Designing an antibody Fv against a bacterial acyltransferase

A lysine stands out among the loops of this site, its long side chain surrounded by aromatic rings from the antibody's light chain. It belongs to our target, UDP-3-O-[3-hydroxymyristoyl] glucosamine N-acyltransferase from Bacteroidota. Every structure here is predicted, and every effect on binding is computed from those structures rather than measured.

The target sequence, possibly one domain of the enzyme: MFHQSAYISKSARIGTGTILGPNVNIGPNVHVGCYNLINSRASLGHDTKMGSFNFISPNVSFSGNTCIGDENLFGINSATLPGVSLGHRNKISAGMIVDQNVNDDSVVFYRFKEKIIAVPKK

The starting Fv: VH: EVQLVESGGGLVQPGGSLRLSCAASGFTFSDSYIHWVRQAPGKGLEWVARIIPGGGKTRYADSVKGRFTISADTSKNTAYLQMNSLRAEDTAVYYCAKSGFPWSDKGLDVWGQGTLVTVSS VL: DIQMTQSPSSLSASVGDRVTITCRASQDISFLGYKFLAWYQQKPGKAPKLLIYWGDSLESGVPSRFSGSGSGTDFTLTISSLQPEDFATYYCQQYFFEPYTFGQGTKVEIK

Structure prediction before any mutation:
């Protein structure tokens, strides 16, 4: 089921059962498998290949020529750099920019994560 | 009503084969994970295998890999466990259970009644 | 593989007692605020029944005397006031990575 505001390039292929949320952008020559949940404002760059049963949180951006296997979970606002490959069943932390290949069954996060500090207004 | 009903259990010799069935009703079969979980007499629970019926994606516990095959027929809303090269340690009650997709998953929220498999000389 | 260790293996309690069962995972099973842990109740001759999912969410139809807590690697199931129908074996289970694994079980018996 594709939301009416989703943009799907003519050359893209999308498998059965994949859901596209509002304002999803599917670039040229993108191949997406079956039963993915691709949430609002996600963007799949040109020539990206995505397998099946992936859960893509809102605002996830896949650069061109990204390869993604099956059953991965991408946290909100995460991204890939061009040409990155991810295998299967990985969990990608929110806000993560994936700049290297990832095998299977991994949790991807920043080793030295910045801490949010809230300073109240005087 | 959401239901899972197992069948096909019985007595079998070591090295033999048996096929279990898990009939599903009351939910969207192709959008769920179907699992087999077994329990040896007097012992705890052991996850055996799962399938995503819509995509045919399968995973197995190491203890059964290469000997057991999970499959599904979406036209019959039924999952199967083909068990080959059976061993005494495969003796257990075999439960069929379902879960949802990873982000909507509540663990194994519906279980069948179980079917007994006994492997003995 | 993620090993799940329950404690105690068994306990005896009276109706009305507060009961706690602990479960430890061999690695962190929380992600993005979600705890990939479930608790099941099993009575003799019956299939397991889901009680708690996401570490602390109560399944529909399960009495409010059951509660789950914990995060990371350490989790607890609490029965605030034990009832006669609660004498059973309880299992924790992680669903963070396959293979899914269960604790060895905790048998709760009447004193």

Binder residues carry H: or L: for the heavy or light chain, and target residues have no prefix. Numbering runs sequentially along each chain, not by an antibody scheme.

At the start, the lysine, K91, lies against L:F31, L:F36 and L:F96. The heavy chain covers the aromatic residues F53 and F55 and meets an acidic pair, with H:K57 at D70 and both H:Y33 and H:R50 at E71. Each trial modifies the best design so far, the incumbent, and is compared with it.

Trial 1 is H:I52D + L:F96Y. H:I52, in CDR-H2, rests against F53 and E71, while L:F96, in CDR-L3, contacts K91 and V107 and makes a backbone hydrogen bond to K91. The prediction is a probable impairment, and a large one. The variant cannot be placed reliably on the target, so there are no new contacts to read. An aspartate would remove nonpolar surface from F53 and put negative charge near E71, but the new tyrosine hydroxyl could also be at fault.

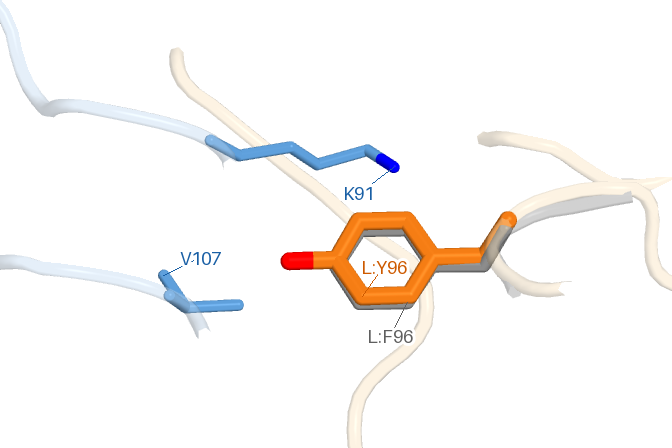
L:F96Y laid onto the earlier design's pose near K91 and V107, with the old side chain gray, the new one orange and target residues blue. In every panel, a dashed line is a polar contact in that particular model; the discussion ignores those that don't recur across predictions.

Trial 2 is H:G54Y + L:Y34L. The CDR-H2 glycine only grazes Y35 and F53, and the CDR-L1 tyrosine has no consistent contact. The computed binding verdict is favorable, and both replacements enter the incumbent. H:Y54 now lies against C34 and Y35, while L:L34 stays off the target. Elsewhere, H:W103 reaches Y35 and H:R50 comes near the like charge of R89. A ring filling unused space beside Y35 is the natural explanation, although an indirect light-chain contribution cannot be excluded.

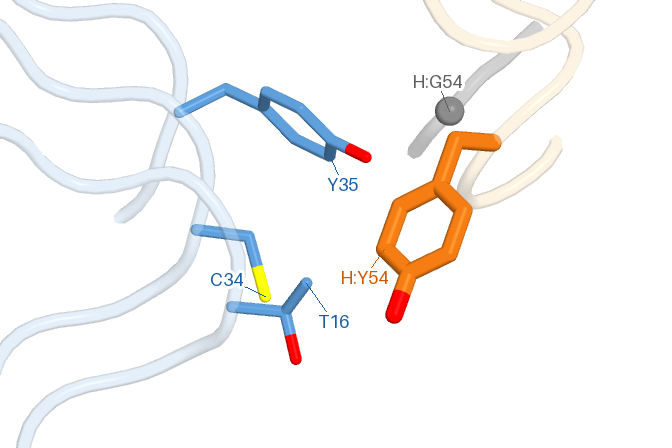
H:G54Y with target residues T16, C34 and Y35.

Trial 3 is H:Y33R + L:F31L. H:Y33, in CDR-H1, leans on E71 and hydrogen bonds to it. L:F31, in CDR-L1, spreads over L73, K91, I92, S93 and V107. With these replacements, the binder is expected to grip more loosely than the incumbent. The arginine merely brushes E71 despite its complementary charge, and the leucine gives up I92 and V107. New contacts from H:D31 to Y35 and H:W103 to I19 apparently do not compensate. The lost hydrogen bond, the reduced nonpolar coverage or both could be responsible.

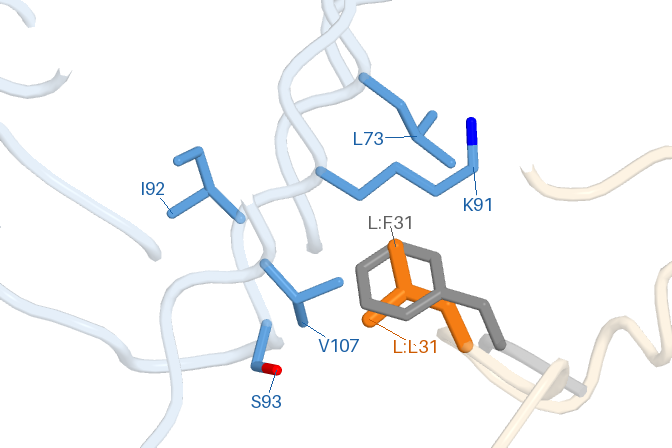
L:F31L with target residues L73, K91, I92, S93 and V107.

Trial 4 is H:Y54N, replacing the ring that sits against C34 and Y35. This binder is predicted to bind more weakly than the incumbent, so the tyrosine stays. Asparagine still touches Y35 and even hydrogen bonds to it, but no longer reaches C34. I infer that broad aromatic contact is worth more at this spot than a small polar group's hydrogen bond, which has to compete with water.

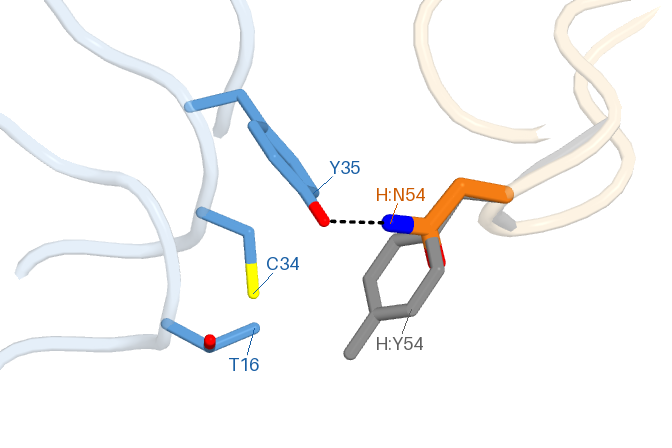
H:Y54N with target residues T16, C34 and Y35.

Trial 5 is H:R59Q + H:F101G + L:F36Y. H:R59 forms a salt bridge with D105 while lying against the similarly charged R89. H:F101, in CDR-H3, contacts Y35 and F53, and L:F36 flanks K91. Set against the incumbent, the variant has far weaker modelled binding. No dependable arrangement of the complex emerges. Glycine removes a ring from the aromatic patch and may loosen CDR-H3, and glutamine cannot keep the salt bridge, but the effects of the three replacements cannot be separated.

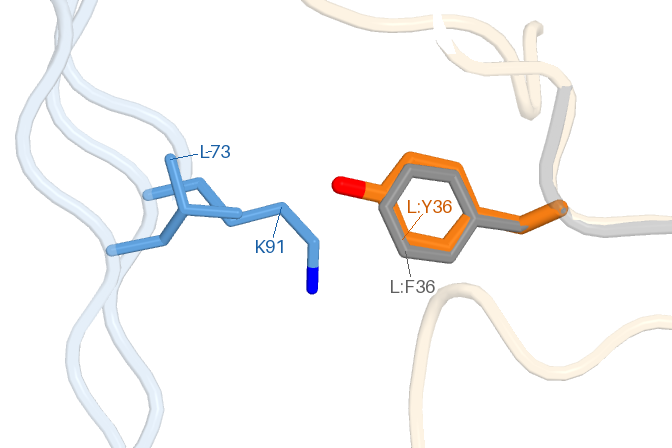
L:F36Y laid onto the earlier design's pose near target residues L73 and K91.

Trial 6 is H:R50S. This CDR-H2 arginine makes a salt bridge with E71, though it also sits near the positive R89. Predicted affinity goes sharply down, and the Fv no longer settles into a trustworthy position. Here a single replacement accounts for the result. Serine is short and neutral, so the likely lesson is that pairing with E71 matters much more than relieving any repulsion from R89.

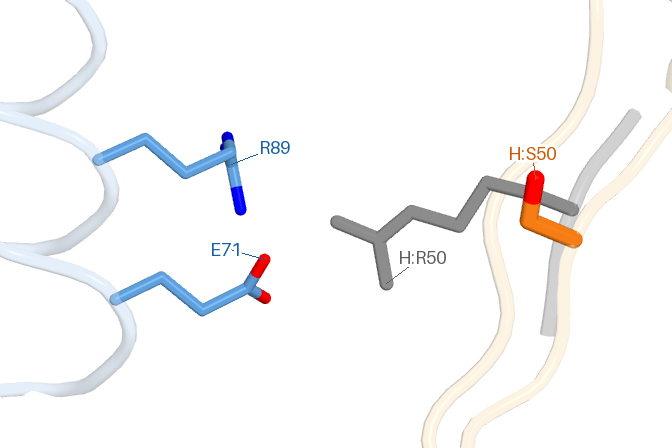
H:R50S with target residues E71 and R89.

Trial 7 is H:D31T, at a CDR-H1 position where the aspartate just skims Y35. The calculation points to a probable improvement, and the threonine is carried forward. It makes proper contact with Y35, plausibly because an uncharged side chain with a methyl group sits more comfortably against a ring than a strongly hydrated carboxylate does.

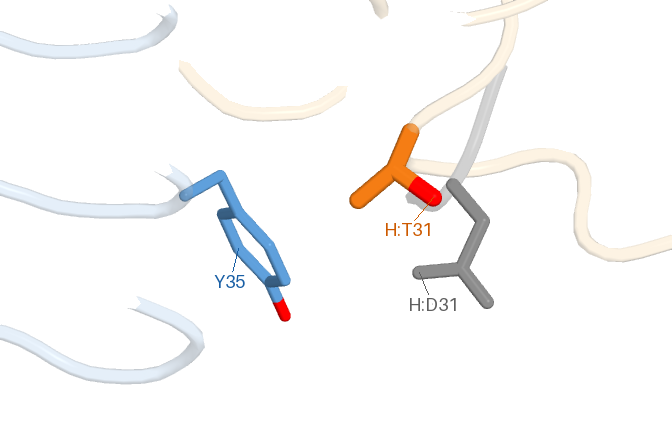
H:D31T with target residue Y35.

Trial 8 is H:K57I + H:D105N. H:K57 touches F53 and forms a salt bridge with D70. H:D105, in CDR-H3 and distinct from the target's D105, has no lasting contact. The predicted verdict on binding is neutral, and the incumbent stands. Isoleucine keeps the F53 contact without the salt bridge, and the asparagine finds no partner. The D70 pairing thus looks dispensable, unless nonpolar contact or the second replacement is making up for its loss.

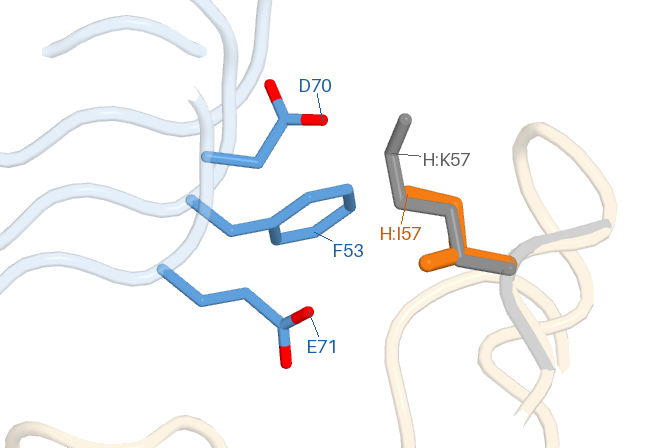
H:K57I with target residues F53, D70 and E71.

Trial 9 is H:Y33N + L:F36W, changing the tyrosine that hydrogen bonds to E71 and the CDR-L1 phenylalanine beside K91. Once both are made, the binder is expected to hold about as tightly as the incumbent, which is retained. H:N33 loses touch with the target, whereas the larger L:W36 keeps K91 and extends to L73. A loss and a gain may be cancelling, or both may simply be small.

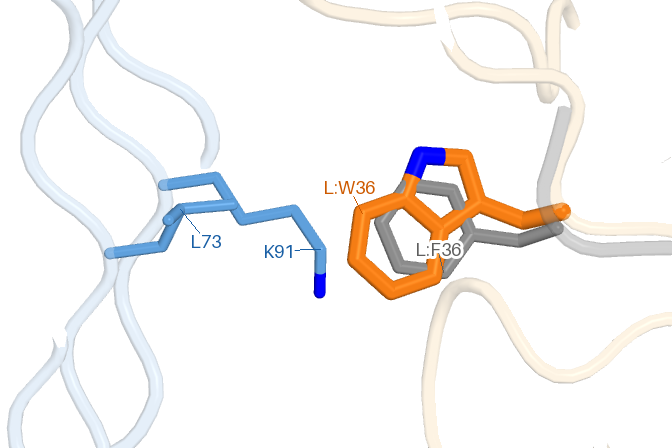
L:F36W with target residues L73 and K91.

Trial 10 is H:D105N + L:F36W + L:D56S. Of the old residues, only L:F36 has a steady partner, K91; the aspartates in CDR-H3 and CDR-L2 have none. This binder is computed to bind more strongly, and all three replacements join the incumbent. The tryptophan again spans L73 and K91, L:F31 lets go of L73, and L:L32 picks up S93. Neither H:N105 nor L:S56 engages the target. The larger ring may pay off now that H:Y33 is present, but removing two negative charges could also help, and no variant isolates either effect.

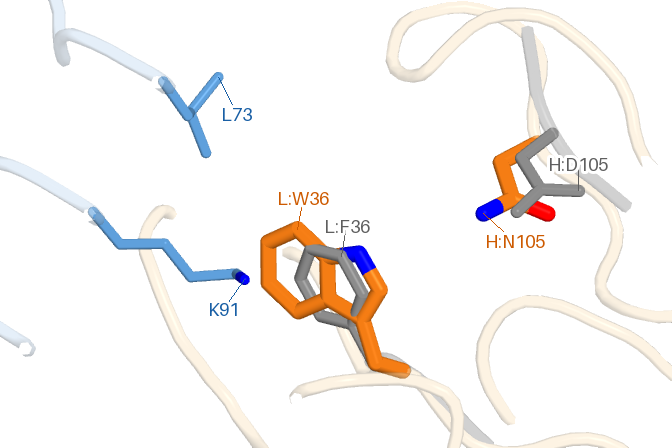
L:F36W and H:D105N with target residues L73 and K91.

Trial 11 is H:S104L, at a CDR-H3 serine with no regular target contact. Variant and incumbent are predicted to bind about the same, so the serine remains. The leucine finds nothing to rest on either. H:T31 and H:P102 gain contact with F53 and H:Y33 packs less against E71, to no evident net effect. Extra nonpolar bulk seems of little use when it does not reach the target.

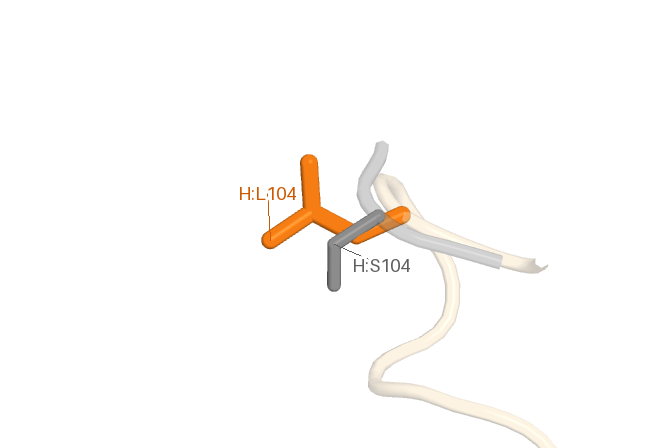
H:S104L, with no target residue close enough to be drawn.

Trial 12 is H:S104L + L:S30D, combining that leucine with a change at a CDR-L1 serine that also lacks a stable contact. Predicted affinity is essentially flat, and neither replacement is kept. Both new side chains stay clear of the target, which probably explains why bulk at one position and charge at the other are tolerated.

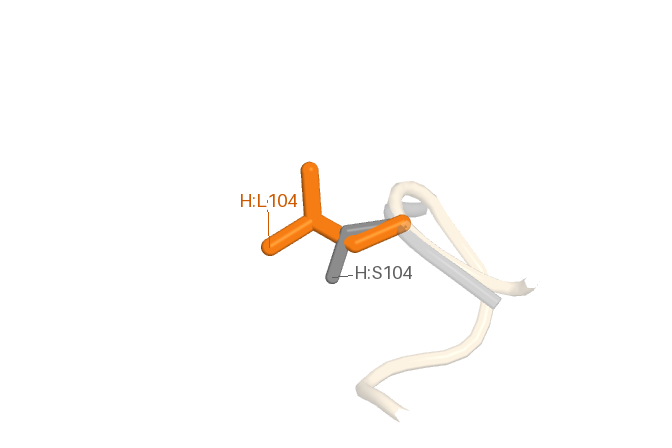
H:S104L in the paired variant, with no target residue near enough to show.

Trial 13 is L:F97E. This CDR-L3 phenylalanine lies along D105, S106 and V107. The modelled effect is a probable impairment. Glutamate holds none of those contacts, and although L:F31 regains L73, that is apparently not enough. The ring presumably supplies a flat nonpolar surface for this stretch, whereas a carboxylate prefers water and may be repelled by D105.

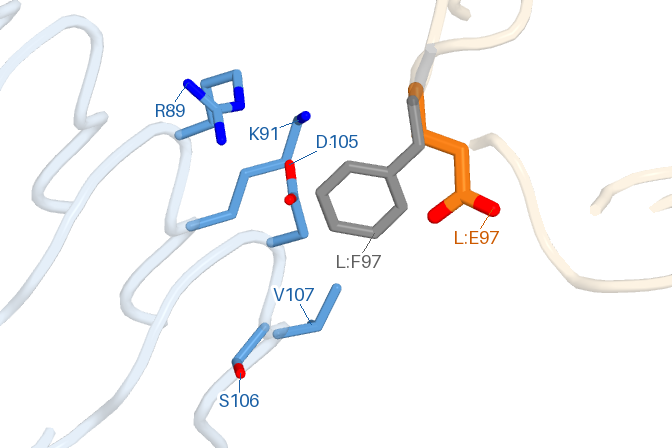
L:F97E with target residues R89, K91, D105, S106 and V107.

Trial 14 is H:Y33F + H:R50T, altering the residues that give E71 its hydrogen bond and its salt bridge. The computed verdict is strongly unfavorable. H:F33 rests against F53 and E71 but has no hydroxyl to offer, and H:T50 falls short of the target. H:R59 switches its salt bridge from D105 to E71, H:P102 meets E71, L:F31 returns to L73 and L:L32 leaves S93. Together with trial 6, this suggests that losing H:R50 is the main cost and that a neighboring arginine cannot stand in for it, though the missing hydroxyl may contribute.

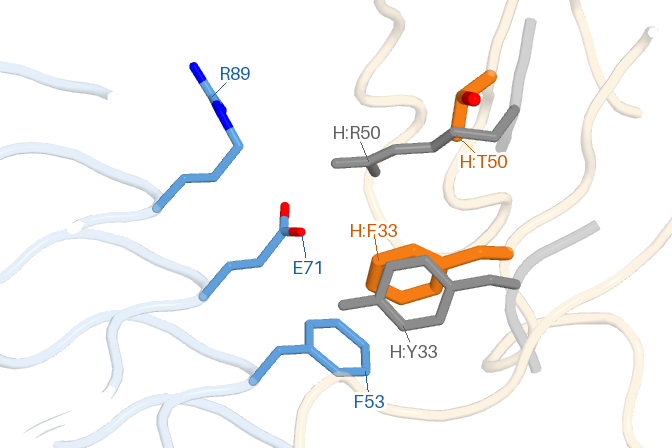
H:Y33F + H:R50T with target residues F53, E71 and R89.

Trial 15 is L:E98L. This CDR-L3 glutamate, near E71 in the starting design, makes only glancing contact with R89 in the incumbent. With leucine there, the binder is expected to grip far more loosely, and the replacement is dropped. Leucine grazes R89 much as before, and H:Y33 gains contact with F53, so the contacts do not explain the result. One untested possibility is that the glutamate helps balance the clustered positive charges of R89, H:R50 and H:R59.

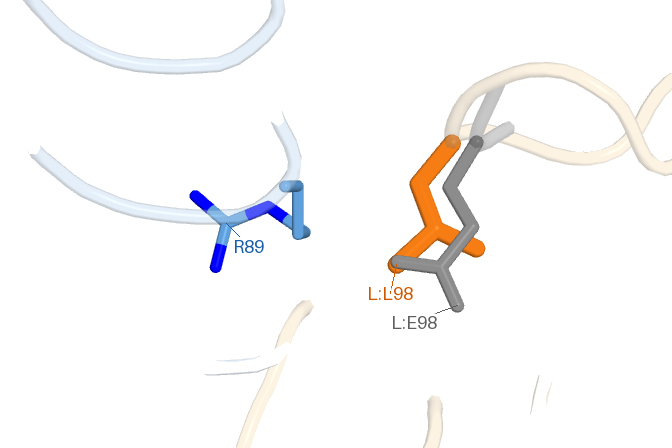
L:E98L with target residue R89.

The best design is therefore the one from trial 10, carrying H:D31T + H:G54Y + H:D105N + L:Y34L + L:F36W + L:D56S. It is predicted to bind far better than the starting Fv, and its interface is modelled with confidence.

Its sequence: VH: EVQLVESGGGLVQPGGSLRLSCAASGFTFSTSYIHWVRQAPGKGLEWVARIIPYGGKTRYADSVKGRFTISADTSKNTAYLQMNSLRAEDTAVYYCAKSGFPWSNKGLDVWGQGTLVTVSS VL: DIQMTQSPSSLSASVGDRVTITCRASQDISFLGLKWLAWYQQKPGKAPKLLIYWGSSLESGVPSRFSGSGSGTDFTLTISSLQPEDFATYYCQQYFFEPYTFGQGTKVEIK

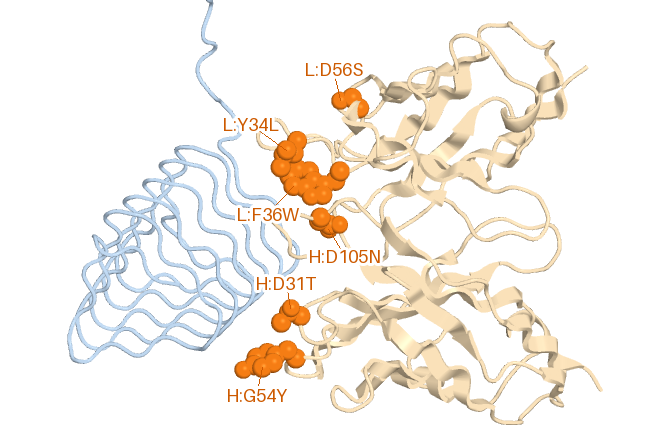
The whole final complex, with the target pale blue, the binder pale orange and the side chains that differ from the start as orange spheres.

What the predictions favor on this target is a charged anchor with aromatic contact around it. The anchor is arginine at H:50, paired with E71 and accompanied by the hydrogen bond from H:Y33. Over C34, Y35 and F53, they favor tyrosine at H:54 and threonine at H:31. The best design also keeps H:I52 and H:F101 on that patch and H:W103 on N36, L37 and F55, though none was tested alone. In the light chain, they favor phenylalanine at L:97 along D105 to V107 and, less directly, large rings around K91, supplied by L:F31, L:W36 and L:F96.

The predictions argue against shortening H:R50, trading the rings at H:54 or L:97 for polar or acidic side chains, and making L:E98 nonpolar, however marginal its contact looks. There appears to be more freedom at H:57, H:104 and L:30, where the replacements tried leave predicted binding about where it was.